Engineer: Which surface does this minibinder cover on Cmr5, the CRISPR type III-B/RAMP module-associated protein from Thermotogae?

Target sequence: MCEETKNIDQICAKYSFEITNRMIDDKHTPKEVLNLITKALSVLQQQGLYALGLFCMVENGTKQILDKSIEILGELKLLENSSEEDKLLQISKLSEKIHDLMFAIEVIEKTLIYARYHAKARVKESKNQGEEK

Starting binder: NNSEKEKKAKYDLKDIANGVAELVMKEIKKSKSEKEAKKAVEKTIKELRKEAYKEAPPEISKEALDKSFDNMKEFFLEYLPEIFKILH

Folding the sequences together gives this model.
């Protein structure tokens, strides 16, 4: 059976739900979550993985984005050290290997795209819930 | 083909951006105040942009390079107080 074979799409889908749900559990509104994920995705797409890490350290409410990104990269065996204190250093070391950097960016980008769609759905749910009551 | 060149140029640009960001962070860490850090960001970005014009792979257009450096400059200036606080 393929139980030991990891499916990249399944990993991206799983973590995208976790990012969105954890940000809402952290008391961010769905609209705020959508805005923050959209900003993070833009930073990753325009500037790369190191800039995303830095954005998440300086933009309030984005901790779950960084934490889950590090978990993904650790699960994929792209990081040597998963200590929270060394996250930018870990990204810097990963970036020294261009193939690993390219793969990391693609996986995190897909995850954030999925998370953005989940946030959009949660925005719709909050509006419909208000109308029903 | 042009699609493959554009994809490789995109990742090469992000590799350059990672290196630039690390160097800017080092200059901010050396700075004694936010005012000095702001000057260091502007100076470092300007100097590294000139170097990138000379050294960047030919697949990366000057327009793409300029947009990347403009984005990096805007990012560091927007978040400078928080970055300075984290480093000091």
């Amino acid at each position: 059976m393929c139980e030991e074979t990891k499916n990249i799409d399944q990993i991206c889908a799983k973590y995208s739900f976790e990012i969105t749900n954890r940000m809402i559990d952290d008391k961010h509104t769905p609209k705020e979550v959508l805005n923050l994920i959209t900003k993070a995705l833009s930073v990753l797409q325009q500037q790369g993985l190191y800039a995303l890490g830095l954005f998440c350290m300086v933009e309030n409410g984005t901790k779950q984005i960084l934490d889950k990104s590090i978990e993904i990269l650790g699960e994929l065996k792209l990081l040597e050290n998963s200590s929270e204190e060394d996250k930018l250093l870990q990204i810097s070391k990963l970036s020294e290997k261009i193939h690993d950097l390219m793969f990391a960016i693609e996986v995190i980008e897909k995850t954030l795209i999925y998370a953005r769609y989940h946030a959009k759905a949660r925005v719709k749910e909050s509006k419909n819930q208000g109308e029903e009551k | 083909n042009n699609s493959e060149k554009e994809k490789k140029a995109k990742y090469d640009l992000k590799d350059i951006a990672n290196g630039v960001a690390e160097l800017v962070m080092k200059e901010i860490k050396k700075s004694k105040s936010e005012k000095e850090a702001k000057k260091a960001v502007e100076k470092t970005i300007k100097e590294l942009r000139k170097e990138a014009y000379k050294e960047a792979p030919p697949e990366i257009s000057k327009e793409a390079l300029d947009k990347s450096f403009d984005n990096m400059k805007e990012f560091f200036l927007e978040y400078l107080p928080e970055i300075f606080k984290i480093l000091h």

Analyst: It covers a mostly helical face where hydrophobic side chains, including target Y50, L54, F55, I98 and M102, lie among polar and acidic ones. The binder meets it with helices 1 and 3. All structures and binding effects here are computational estimates, which only experiments could confirm. Each trial is compared with the reference, the best design up to that point.

Engineer: What does Y79W do on binder helix 3?

Analyst: It is predicted to be severely damaging. Binder Y79 rests against target F55, V58 and E59 and hydrogen-bonds to E59, whereas the tryptophan variant cannot be placed reliably. The larger ring, which lacks a hydroxyl, probably suits this site poorly.

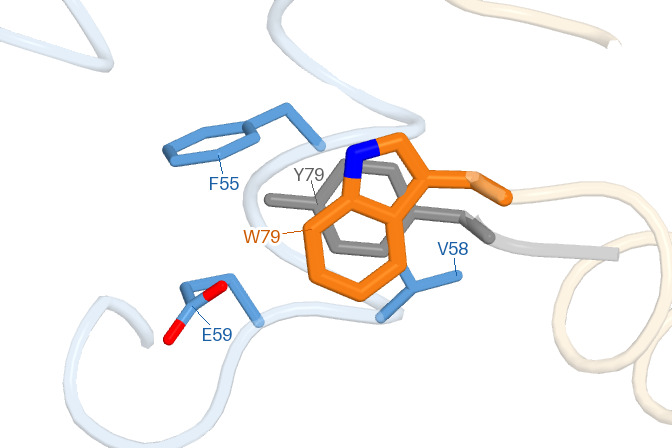
Y79W near target F55, V58 and E59, with the old side chain gray, the new one orange and target residues blue. Dashes in these pictures mark polar contacts in a single prediction; the text counts only contacts that most of the models share.

Engineer: And K14S, on helix 1?

Analyst: This too is predicted to be very damaging. Binder K14 hydrogen-bonds to the backbone of target Q45 and lies against Q45, G48 and I105. Serine only grazes the surface, presumably because it is too short. A new salt bridge from binder K10 to target E109 does not compensate.

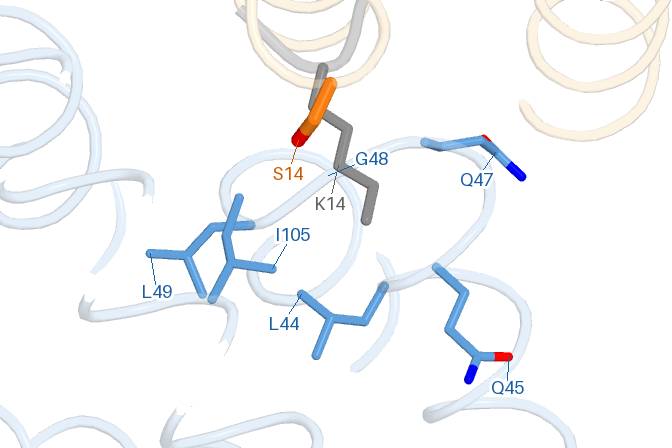
K14S beside target Q45, Q47, G48, L49 and I105.

Engineer: How does D15T+E22L fare?

Analyst: The pair is predicted to be advantageous and becomes the reference. On helix 1, T15 keeps the contact with target I98, while L22 stays against target Y50 and S92 without glutamate's hydrogen bond to S92. Binder K14 gains a salt bridge to target E109, though binder Y11 loses target E106. Removing negative charges beside nonpolar surface may help, but neither mutation can be credited alone.

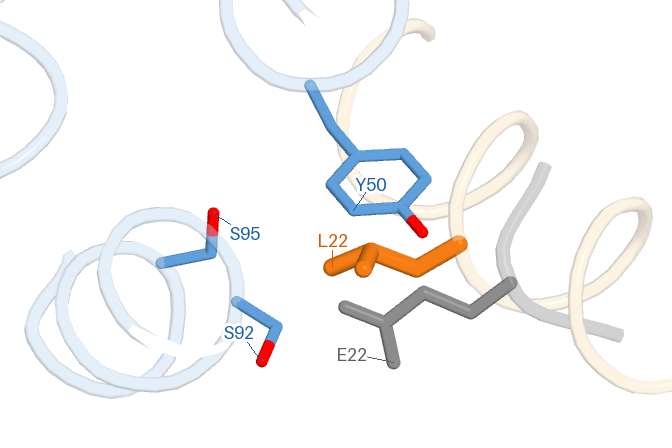
E22L with target Y50, S92 and S95.

Engineer: What about K14G+A17R?

Analyst: Together they are predicted to be highly damaging. Glycine gives up the salt bridge to target E109 and most of the contact with M102. Further along helix 1, where alanine touches target Q47, R17 adds hydrogen bonds to the backbone of Q45 and Q46. Losing the lysine may outweigh that gain, and glycine can also destabilize a helix.

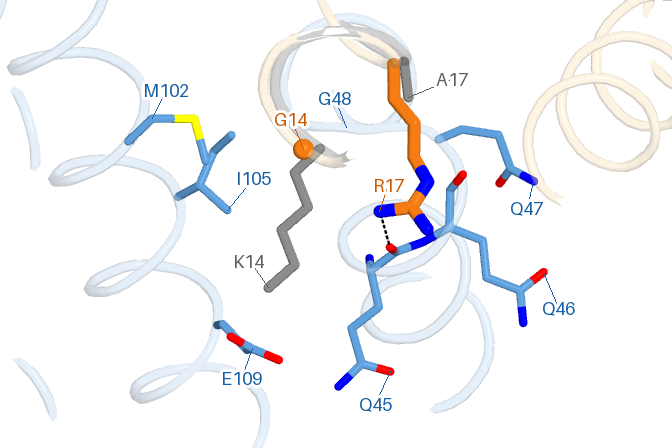
K14G+A17R among target Q45, Q46, Q47, M102 and E109.

Engineer: And K14G+I83L?

Analyst: Again the predicted effect is severely damaging. In the reference, binder K14 meets target M102 and E109, and I83 on helix 3 meets target L54. The variant has no dependable binding arrangement. The serine result makes K14G a suspect, but the share of I83L is unknown.

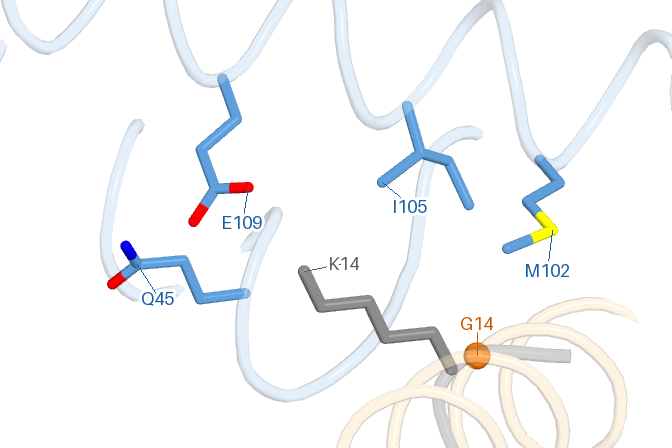
K14G near target Q45, M102, I105 and E109.

Engineer: What happens with Y11D+Y79N?

Analyst: That combination is predicted to be very damaging. Y11 on helix 1 leans on target M102, while aspartate finds no lasting partner. Binder N79 still reaches target V58 but loses F55 and the hydrogen bond to E59. Each helix gives up an aromatic contact, and either loss could matter.

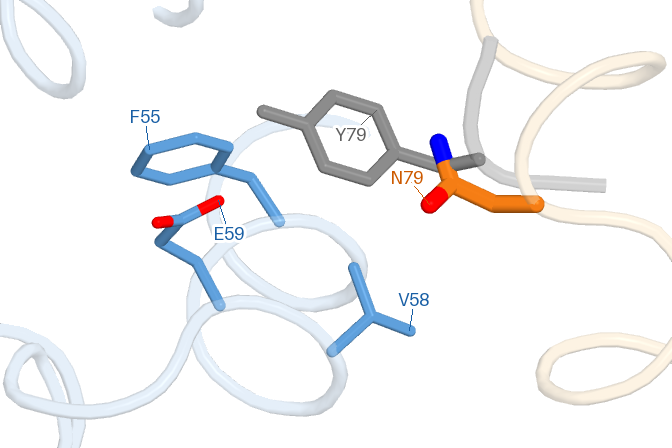
Y79N beside target F55, V58 and E59.

Engineer: How about N71Q, on helix 3?

Analyst: It is predicted to be tolerated, with essentially no change, so the reference keeps N71. A hydrogen bond to target Q46 gives way to packing against the same residue, apparently an even exchange.

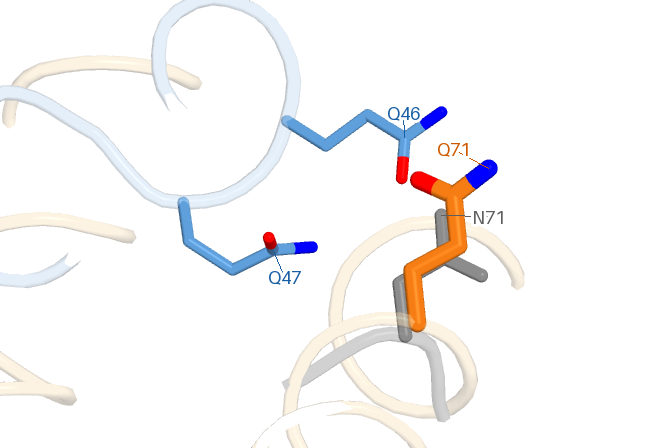
N71Q with target Q46 and Q47.

Engineer: What does N18L do?

Analyst: It is predicted to be severely damaging. N18 on helix 1 hydrogen-bonds to target S95 and the backbone of L49 and Y50, and touches L101. With leucine, the binder's placement becomes uncertain. A nonpolar side chain cannot make those bonds and would likely leave the target's polar groups covered but unsatisfied.

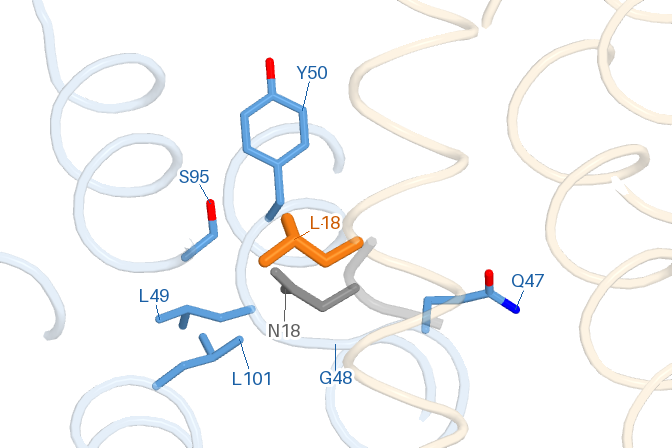
N18L among target L49, Y50, S95 and L101.

Engineer: And Y79A?

Analyst: Alanine there is predicted to be highly damaging. It only brushes target V58, losing F55 and the hydrogen bond to E59. Taken with the tryptophan and asparagine variants, this suggests that the site needs tyrosine's particular combination of ring size and polar tip.

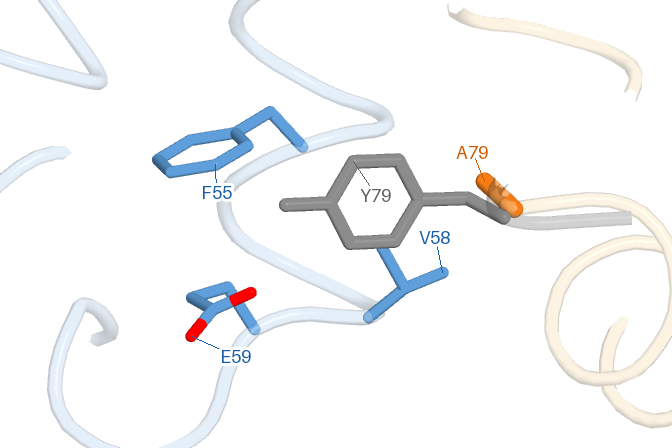
Y79A near target F55, V58 and E59.

Engineer: What comes of L22D?

Analyst: It is predicted to be very damaging. Binder L22 sits against target Y50 and S92, and with aspartate no trustworthy complex emerges. A short, charged side chain probably covers the tyrosine ring poorly and is costly to shield from water.

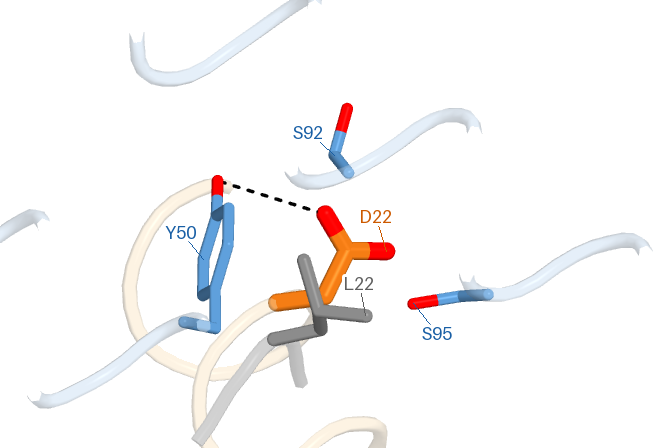
L22D beside target Y50, S92 and S95.

Engineer: What about N71R?

Analyst: This mutation is predicted to be advantageous, and it joins T15 and L22 in the reference. Arginine lies against target Q46 in place of asparagine's hydrogen bond, and binder F75 gains contact with target L54. Glutamine makes the same exchange at Q46 without benefit, so that contact alone does not explain the gain.

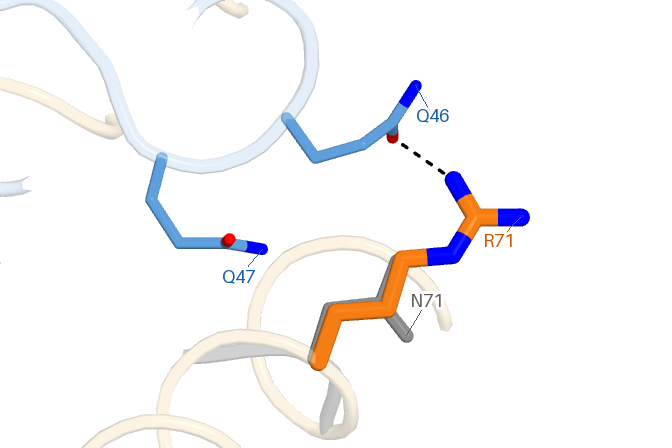
N71R next to target Q46 and Q47.

Engineer: How does Y11E+Y79N compare?

Analyst: It is predicted to be severely damaging. The reference tyrosines contact target M102 from position 11, and F55, V58 and E59 from position 79. The variant cannot be positioned with confidence, so its contacts are unknown. Losing both rings is a plausible cause, as with Y11D+Y79N.

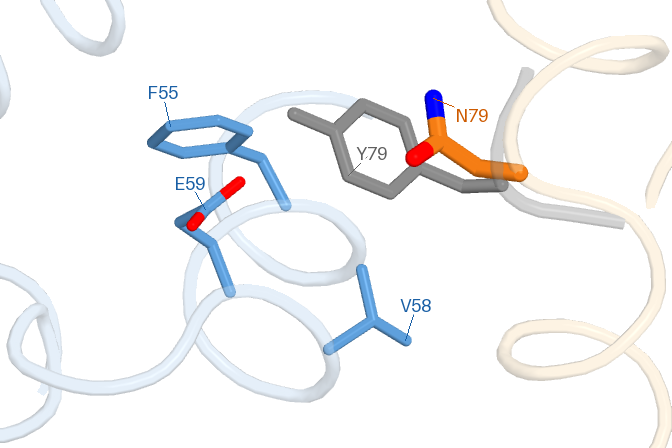
Y79N laid onto the earlier design's pose, with target F55, V58 and E59.

Engineer: And T15W+L22I?

Analyst: These are predicted to be advantageous, and both enter the reference alongside R71. Where binder T15 touches target I98 and M102, tryptophan spreads across S95, I98 and L101. Binder I22 keeps leucine's partners, target Y50 and S92. Binder Y11 also gains target I98, and binder M25 gains target L54. The broad ring may cover this largely hydrophobic patch better, though its effect is not separated from isoleucine's.

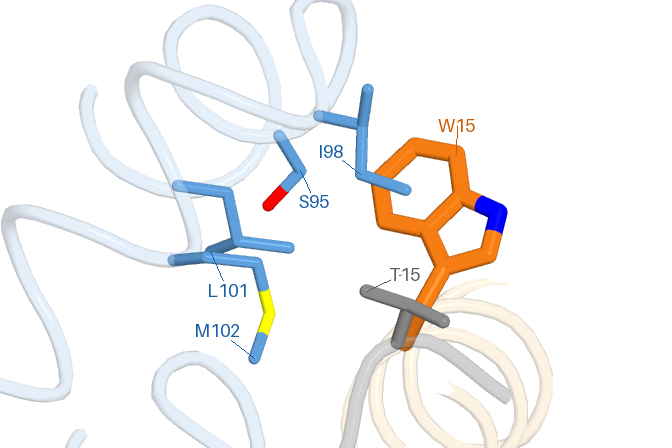
T15W among target S95, I98, L101 and M102.

Engineer: What does M25L do on helix 1?

Analyst: It is predicted to be highly damaging. Leucine touches target Y50 and L54 just as methionine does, although binder F75 loses target Q47. The contacts do not account for so large an effect. Methionine's flexible, unbranched chain may simply fit better.

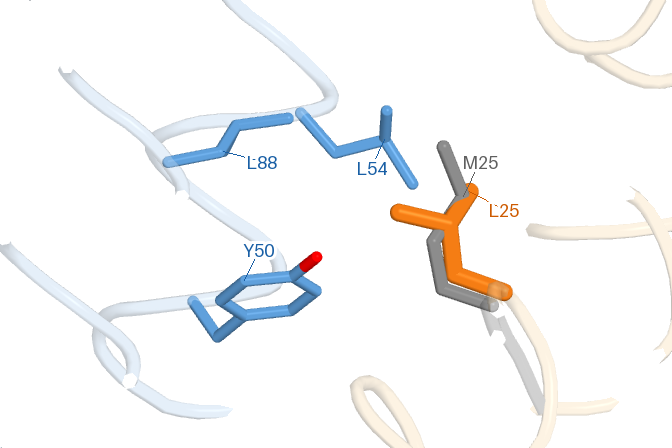
M25L with target Y50, L54 and L88.

Engineer: How about N18D?

Analyst: The predicted effect is damaging. Aspartate retains the hydrogen bonds to target S95 and the backbone of L49 and Y50, but among other shifts, binder K14 loses its salt bridge to target E109. Enclosing a charge at this site may cost more than enclosing a neutral amide.

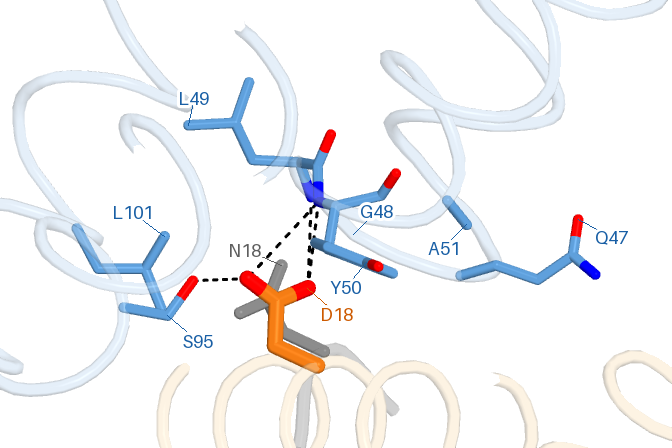
N18D near target L49, Y50, S95 and L101.

Engineer: What happens with Y11F+M25W?

Analyst: The pair is predicted to be damaging. Binder F11 keeps target I98 and M102, and binder W25 adds target L88 to Y50 and L54. However, binder K14 loses target M102, and binder I83 loses target L54. Tryptophan's bulk might disturb nearby packing, but the missing hydroxyl at position 11 could also contribute.

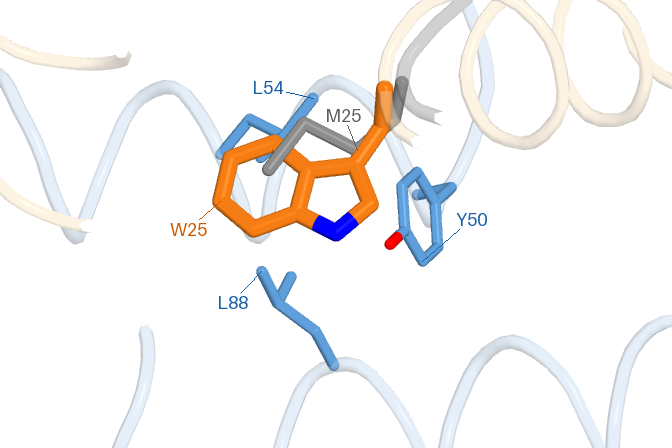
M25W beside target Y50, L54 and L88.

Engineer: And I22K?

Analyst: Lysine is predicted to be very damaging. It stays against target Y50 and replaces packing on S92 with hydrogen bonds to the S92 backbone and to S95. Meanwhile, binder K14 loses target M102 and E109. As with aspartate, charge seems ill suited to position 22, even when it brings new hydrogen bonds.

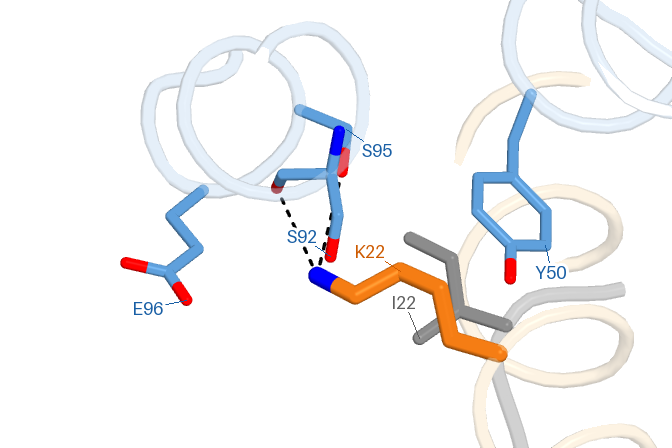
I22K among target Y50, S92, S95 and E96.

Engineer: What about N18E?

Analyst: It is predicted to be damaging. Glutamate preserves asparagine's hydrogen-bond partners and adds packing against target L49 and Y50, while binder K14 loses target Q45. Both acids keep the polar network yet fall short, which suggests a preference for a neutral polar group.

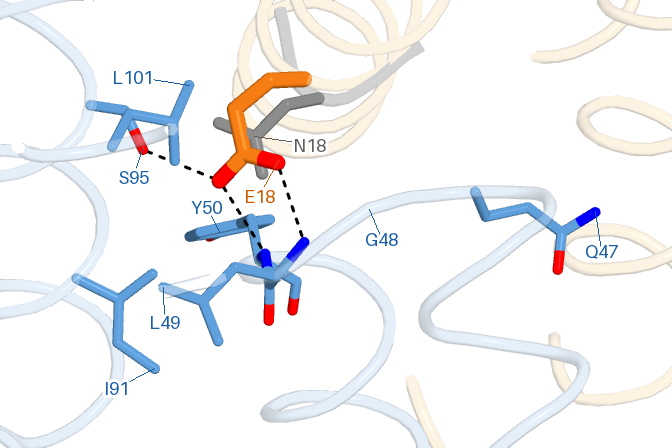
N18E with target L49, Y50, S95 and L101.

Engineer: Which design is best overall?

Analyst: The one carrying D15W+E22I+N71R relative to the start, a combination predicted to be strongly advantageous.

Final sequence: NNSEKEKKAKYDLKWIANGVAILVMKEIKKSKSEKEAKKAVEKTIKELRKEAYKEAPPEISKEALDKSFDRMKEFFLEYLPEIFKILH

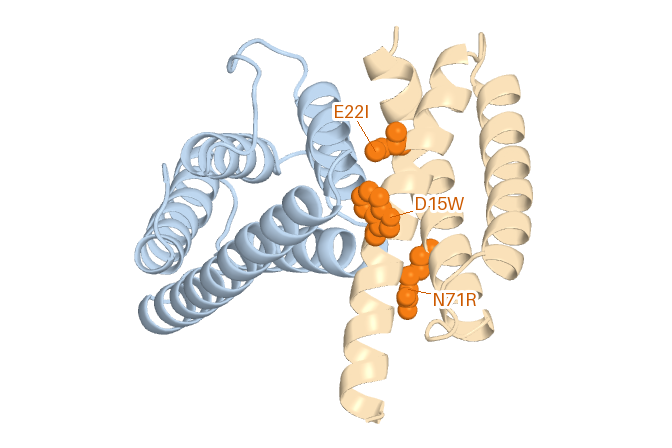
The whole final complex, with the target pale blue, the binder pale orange and the side chains changed by D15W+E22I+N71R as orange spheres.

Engineer: So what does this target want from a binder?

Analyst: On binder helix 1, the predictions favor a long, positive K14 reaching target E109, a neutral N18 bonding to target S95 and the L49 and Y50 backbone, and a flexible M25 against target Y50 and L54. They also favor hydrophobic W15 and I22, supported as a pair, over target I98 and Y50 respectively. Binder Y11 covers target I98 and M102, though no trial isolates its role.

On helix 3, they favor R71 beside target Q46, and Y79 lying across target F55 and V58 while bonding to E59. They weigh against shortening K14, putting charge at 18 or 22, making 18 nonpolar, and replacing M25 or Y79 even with similar residues. Extra contacts alone are no assurance of better predicted binding.